# A nanobody against a bacterial HEPN domain-containing protein

The target, a bacterial HEPN domain-containing protein: MNRHERLKISQDYVNEAKELISFGVETHYIMNALYYSMFNAVLAVLDIDDFSGYTHDKIFEVFDEKLVKKKKFPEELFDSLKFARTFRHKCDDDSSCELVPEPTLDEVQSLYPKVIDFLSVSVQLSQ

The starting binder, a nanobody (VHH): QVQLVESGGGLVQPGGSLRLSCAASRSISSIISMGWYRQAPGKERESVASHFRDGIIGYADSVKGRFTISRDNAKNTVYLQMNSLKPEDTAVYYCTTGGYYNPDASWGQGTQVTVSS

The predicted pose of the binder on its target:
């Protein structure tokens, strides 16, 4: 999947997030769409065709080292991605699945304009 | 591009029912979201119901409990079952892929629903 396809998917996710907000659906669905918008934007900036065999955490570590720490990408926007990641469920054991808090409406509405900015910067860096 | 054709609109008395259909020109099994919007004369187009990815469904507050969206991938068709119709439901109903906030969304030409005695 090339860089331009990644940016298109990113835009589709943020547009979906806006639709989900307008229908008042459960906030975890909205947060998931916002997360995947930023995730695909990261893949576009890094020009990753195939990320199989890498965790999301490893991809973000590479993005941090190549872009954020080198001041090529705003740290506050990268913080938005890390914030959204905290709402992803992780369940390793049959009997010890830790509950992830439901995002508040204020949290998803505050995050939406930051995801728009995230994508805008990512488009500029992918040109 | 997908072409969308709405049908099933018409004139109905208050309290009545209609079922709208939206036929797609190609398979909808890969289309992430499909939904219904409506526009009354002199008003902005507004959301009615949408079927999102993973079976997520949203309804506008004004139609909750009265309208039901469903999807038949085998027939490439999305339906809107409208029950307990009210005069304020009078509008042109549009089917869409991706909705109002997606500039790449496809839209049908619309079907008129009129609720009047």
């Amino acid at each position: 999947m090339n860089r331009h396809e990644r940016l298109k998917i990113s835009q589709d996710y943020v547009n979906e997030a806006k639709e989900l907000i307008s229908f008042g659906v459960e906030t975890h669905y909205i947060m998931n769409a916002l997360y995947y918008s930023m995730f695909n934007a990261v893949l576009a900036v890094l020009d990753i065709d195939d990320f199989s065999g890498y965790t999301h955490d490893k991809i973000f570590e590479v993005f941090d080292e190549k872009l954020v720490k080198k001041k090529k990408f705003p740290e506050e926007l990268f913080d938005s991605l890390k914030f959204a990641r905290t709402f992803r469920h992780k369940c390793d054991d049959d009997s010890s699945c830790e509950l992830v808090p439901e995002p508040t409406l204020d949290e998803v509405q505050s995050l939406y304009p930051k995801v728009i900015d995230f994508l805008s910067v990512s488009v500029q860096l992918s040109q | 591009q997908v072409q969308l054709v709405e049908s099933g609109g018409g004139l109905v008395q208050p309290g009545g029912s209609l079922r709208l259909s939206c036929a797609a020109s190609r398979s909808i099994s890969s289309i992430i979201s499909m939904g219904w919007y409506r526009q009354a004369p002199g008003k902005e187009r507004e959301s009615v119901a949408s079927h999102f990815r993973d079976g997520i469904i949203g309804y506008a507050d004004s139609v909750k409990g009265r309208f039901t969206i469903s999807r038949d991938n085998a027939k490439n068709t999305v339906y809107l079952q409208m029950n307990s119709l009210k005069p304020e439901d009078t509008a042109v109903y549009y089917c869409t892929t991706g909705g109002y906030y997606n500039p790449d969304a496809s839209w049908g030409q619309g079907t008129q629903v009129t609720v009047s005695s």

Residues are numbered sequentially along each chain, not by an antibody scheme. The site is mostly helical: target K8, D12, E16, K18 and E19 supply charges, beside a hydrophobic patch of L20, F23, Y29 and loop residue V25.

The binder's framework residues Y37 and S47 meet target E19 and F23, respectively. Its CDR2 loop covers the patch and pairs R53 with target E16, while CDR3 reaches target K8, K18 and E19.

All structures and outcomes here are computed predictions, not measurements. Each swap changes the binder and is judged against the reference, the best design so far.

## CDR1 and the edges of the site

Does I32P compromise binding relative to the starting design?

Prediction: No, it is an improvement. In CDR1, I32 only grazes target E16, and proline makes no lasting contact. The contacts do not explain the gain, though proline may stiffen the loop in a useful shape. I32P joins the reference.

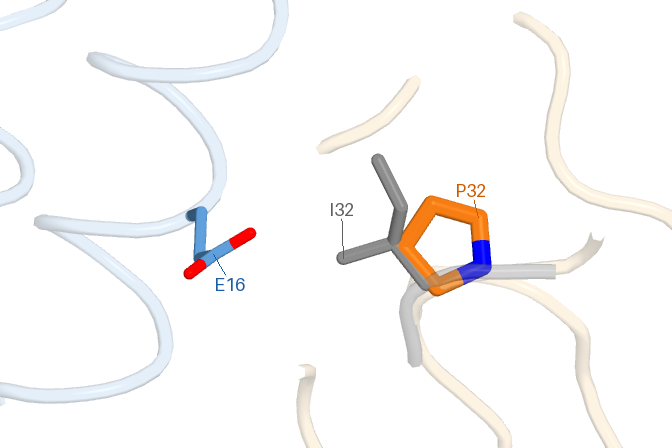
I32P beside target E16, with the old side chain gray, the new one orange and target residues blue, as in all close-ups. Dashes in these pictures mark polar contacts in a single prediction; the text follows the consensus of the predictions, so the two can differ.

Would dropping P103L/D104Q from the panel mean missing a better binder?

Prediction: No, expected binding declines sharply. In the reference, these CDR3 residues brush target N15 and K8, respectively; the variant has no reliable docking position. Losing proline's rigidity or the negative charge near K8 could be responsible.

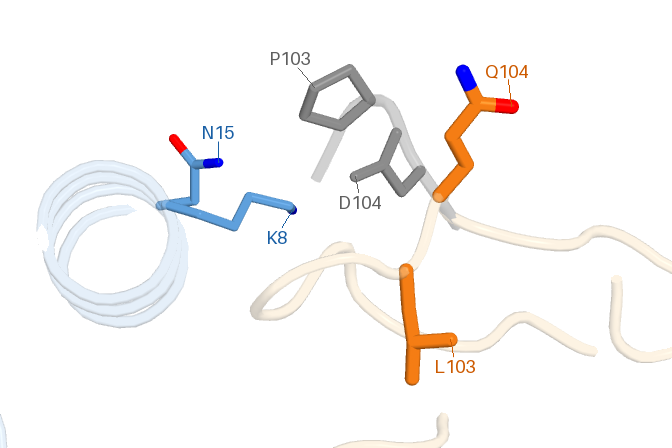
P103L/D104Q overlaid on the earlier pose, near target K8 and N15.

How does D54G/I56R alter recognition of the target?

Prediction: Recognition becomes much worse, with no convincing bound arrangement. In CDR2, D54 has no stable target contact, whereas I56 rests against target Y29. A charged arginine may suit that hydrophobic spot poorly, or glycine may loosen the loop.

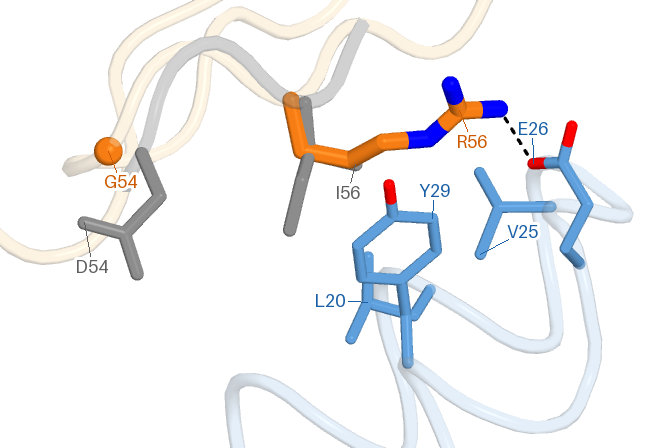
D54G/I56R with target L20, V25, E26 and Y29.

Does binding get better or worse with D104N?

Prediction: Most likely neither. The marginal contact with target K8 fades when aspartate becomes its neutral counterpart. The charge therefore seems dispensable here, which casts suspicion on P103L in the earlier pair, although glutamine is not tested alone. The reference keeps D104.

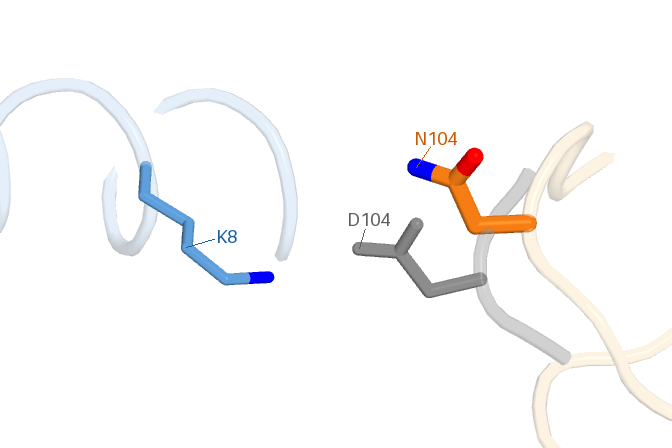
D104N near target K8.

## CDR2 at the centre of the site

Should S50F/F52P be a priority when choosing binders to make?

Prediction: No, modelled binding falls steeply and the placement becomes uncertain. In the reference, S50 lies against target F23, and F52 against E19, L20 and F23. The pair adds bulk at one position while removing a ring and constraining the backbone at the other; either could disrupt the fit.

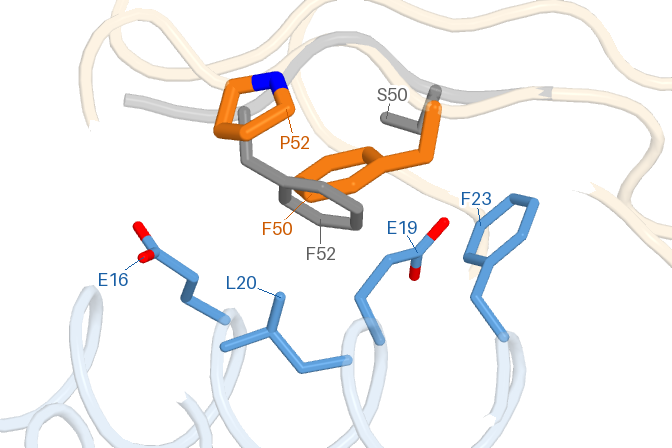
S50F/F52P superimposed on the earlier pose, with target E16, E19, L20 and F23.

Does R53I weaken binding compared with the reference?

Prediction: Yes, severely, leaving no dependable pose. R53 leans on target Y13 and E16 and forms a salt bridge with E16. Isoleucine has neither the reach nor the positive charge, so this single swap suggests that arginine is an anchor.

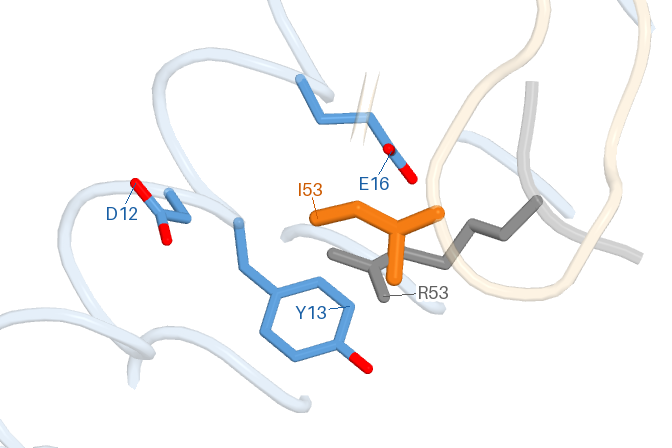
R53I with target D12, Y13 and E16.

## CDR3 along the charged helix

If Y100R is left out, is a better binder lost?

Prediction: No, it should bind about the same. Tyrosine and arginine both just skim target E19. A positive charge near an acidic residue apparently earns nothing when the two hardly meet. The reference is unchanged.

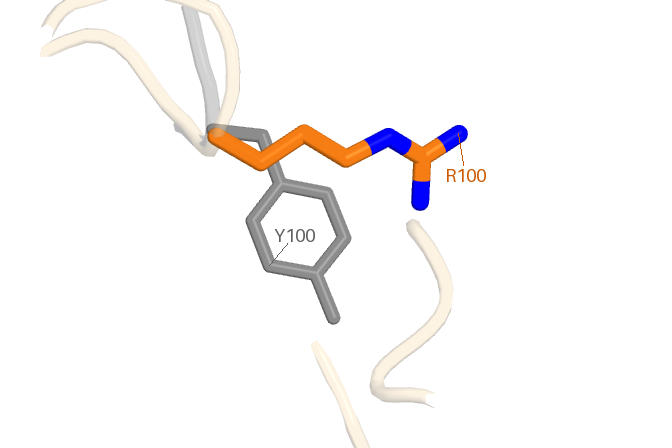
Y100R, with no target residue close enough to be drawn.

What does G98L/Y101N do to recognition?

Prediction: Recognition worsens. G98 grazes target E19, and leucine adds only faint contacts with K8 and D12. Meanwhile, the packing of Y101 against target K18 and E19 gives way to light touches on N15, K18 and E19. A broad ring can cover the hydrocarbon stems of charged residues, so its loss is a plausible cause, though this pair cannot establish that.

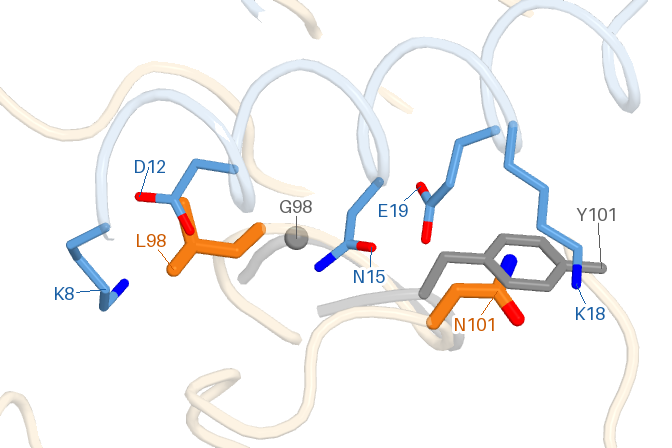
G98L/Y101N with target K8, D12, N15, K18 and E19.

## The hydrophobic patch and its neighbours

Is binding stronger or weaker with F52L?

Prediction: Much weaker, most likely, and the binder finds no settled position. Leucine is still hydrophobic, but it is smaller and lacks a flat face. The surface formed by target E19, L20 and F23 seems to need phenylalanine's particular shape.

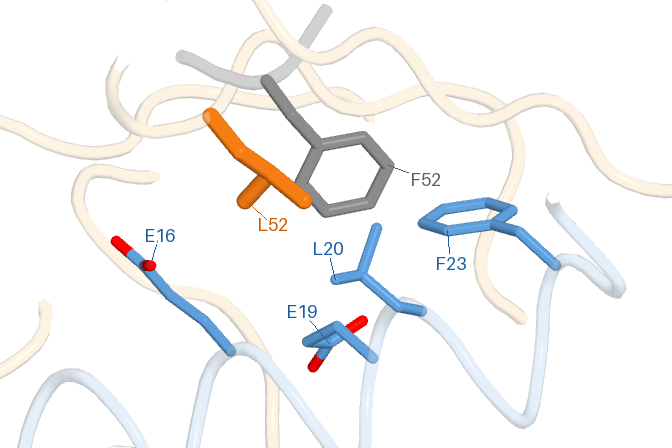
F52L with target E16, E19, L20 and F23.

Does F52I/R53L deserve priority?

Prediction: No, expected binding drops heavily, without a credible docked structure. The pair removes both the ring against target L20 and F23 and the salt bridge to E16. This agrees with the losses from single aliphatic swaps at each position.

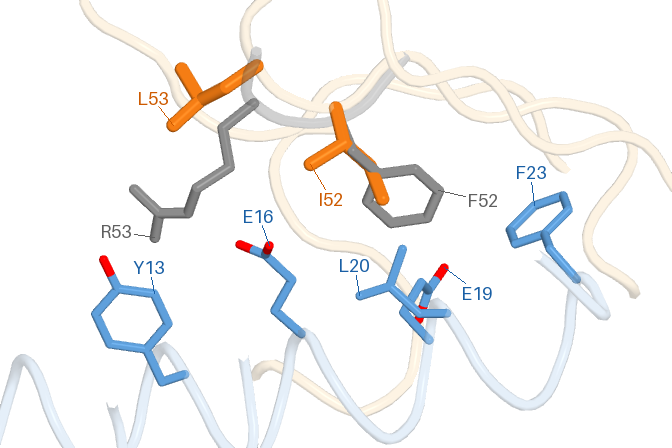
F52I/R53L laid onto the earlier pose, with target Y13, E16, E19, L20 and F23.

Does I56V/Y100I compromise binding?

Prediction: No, it improves on the reference. Valine, one carbon smaller, keeps the packing against target Y29, while I100 gives up tyrosine's slight contact with E19. Neither gains a contact that explains the result, and neither can be credited alone. Both swaps are carried forward.

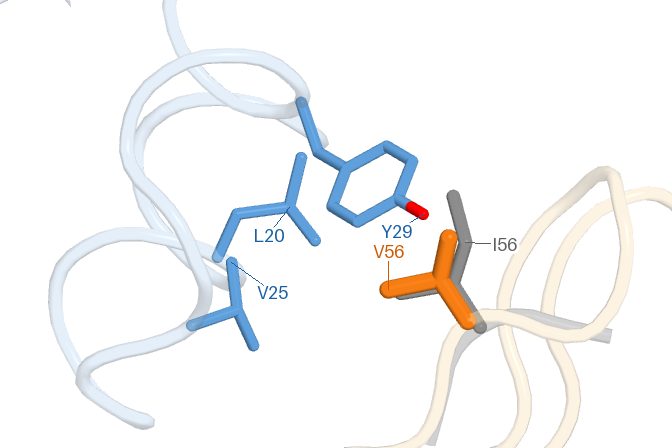
I56V with target L20, V25 and Y29.

## Around target E19 and F23

Would skipping G99K mean passing over a better binder?

Prediction: No, computed binding is far poorer, and the docking is unreliable. G99 in CDR3 lightly touches target E19, so lysine might seem a natural partner. The loop may instead depend on glycine's small size or backbone freedom.

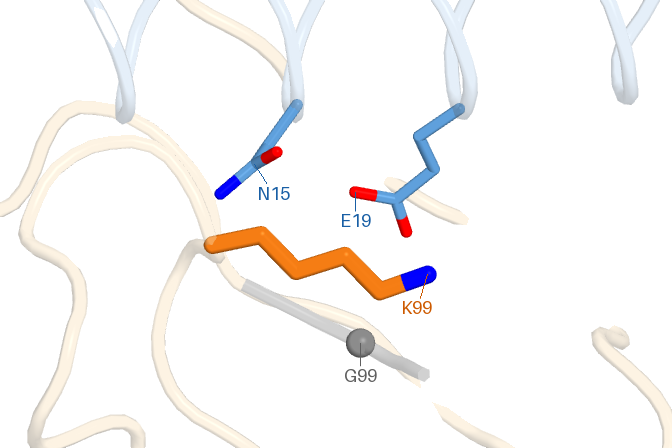
G99K overlaid on the earlier pose, near target N15 and E19.

How does recognition change with S50V/G99Y?

Prediction: It worsens. V50 still sits against target F23, and Y99 adds packing on N15, E16 and E19, so more contact does not guarantee a better design. Replacing glycine may strain CDR3, or the loss of serine's hydroxyl may matter.

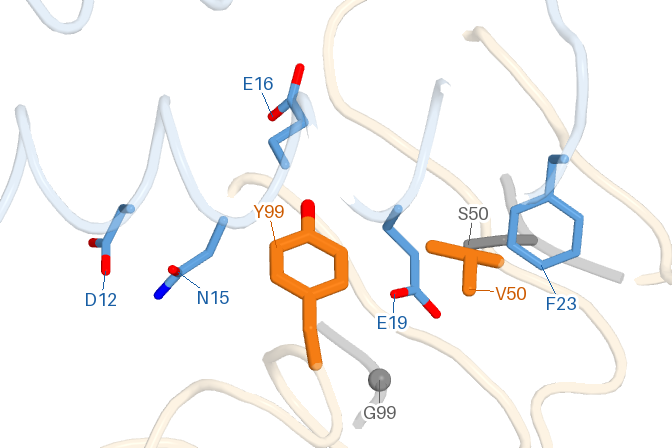
S50V/G99Y with target D12, N15, E16, E19 and F23.

Which way does binding move with F52W/Y101H?

Prediction: Most likely far downward. W52 keeps phenylalanine's contacts, reaches target V25 and hydrogen-bonds to E19, but binder R53 loses its packing on E16. H101 retains target K18 and E19 while losing tyrosine's contact with S22. The larger ring may displace its neighbour, or the smaller one may cover too little.

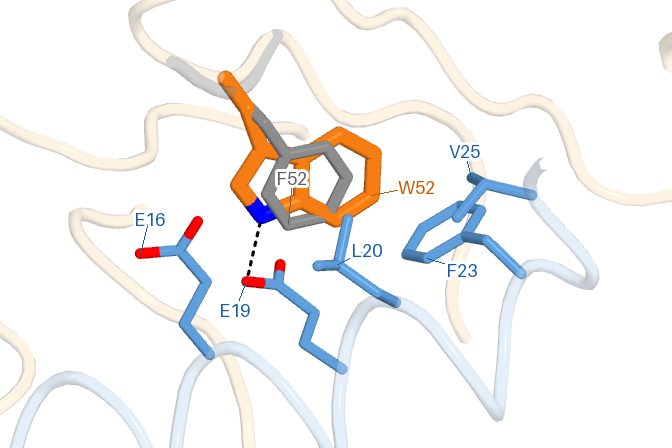
F52W with target E16, E19, L20, F23 and V25.

Should G98L on its own be prioritized?

Prediction: Yes, modelled binding rises. Leucine, like glycine, only brushes target E19, but binder N102 gains a hydrogen bond to target D12. The benefit may thus come indirectly from reshaping CDR3. This also points to Y101N as the liability in G98L/Y101N, although the reference has changed since then. G98L is carried forward.

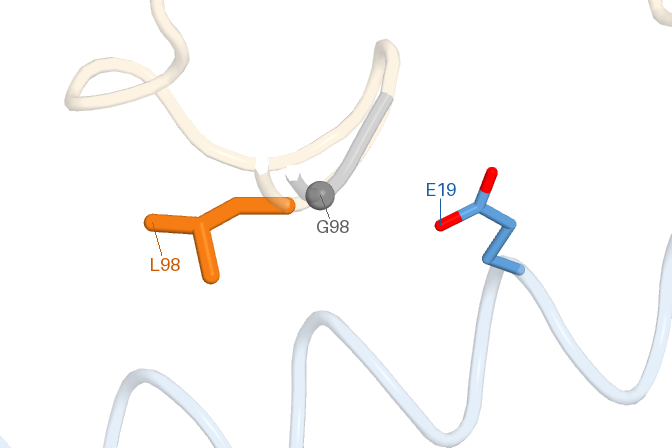
G98L near target E19.

Does G58F cost the reference any binding?

Prediction: Yes, a great deal, and no trustworthy pose remains. G58 in CDR2 just touches target F23 and V25. Although these neighbours are hydrophobic, there is probably no room for a ring between them and the binder.

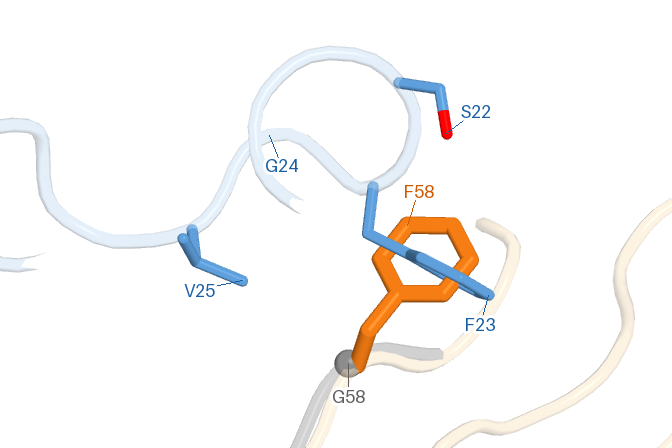
G58F superimposed on the earlier pose, with target S22, F23, G24 and V25.

## What the target wants

The best design overall carries I32P/I56V/G98L/Y100I: QVQLVESGGGLVQPGGSLRLSCAASRSISSIPSMGWYRQAPGKERESVASHFRDGVIGYADSVKGRFTISRDNAKNTVYLQMNSLKPEDTAVYYCTTLGIYNPDASWGQGTQVTVSS

It is predicted to bind far better than the start, with moderate confidence in the modelled interface.

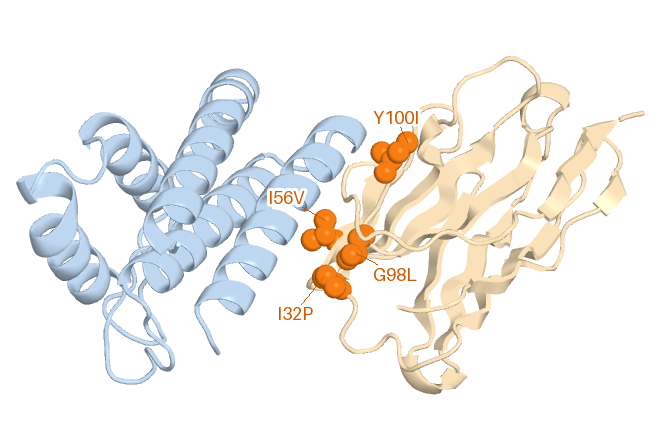
The final complex, with the target pale blue, the binder pale orange and side chains that differ from the start as orange spheres.

The predictions favor a CDR2 with phenylalanine at 52 against target L20 and F23, arginine at 53 paired with E16, and a compact hydrophobic residue at 56 on Y29. Binder Y37 and S50 hydrogen-bond to target E19 in the final model, while S47 and S50 rest on F23.

In CDR3, they favor tyrosine at 101 over target K18 and E19, with leucine at 98 and N102 reaching D12. Binder D104 forms a salt bridge with target K8 but also lies near the like-charged D12, and its charge appears optional in the earlier comparison. Position 100 tolerates varied side chains, and proline is preferred at 32 in CDR1.

The predictions argue against aliphatic replacements for F52 or R53 and against large side chains at G58 or G99. Changes to S50, Y101 or P103 also warrant caution, though that evidence comes only from paired swaps.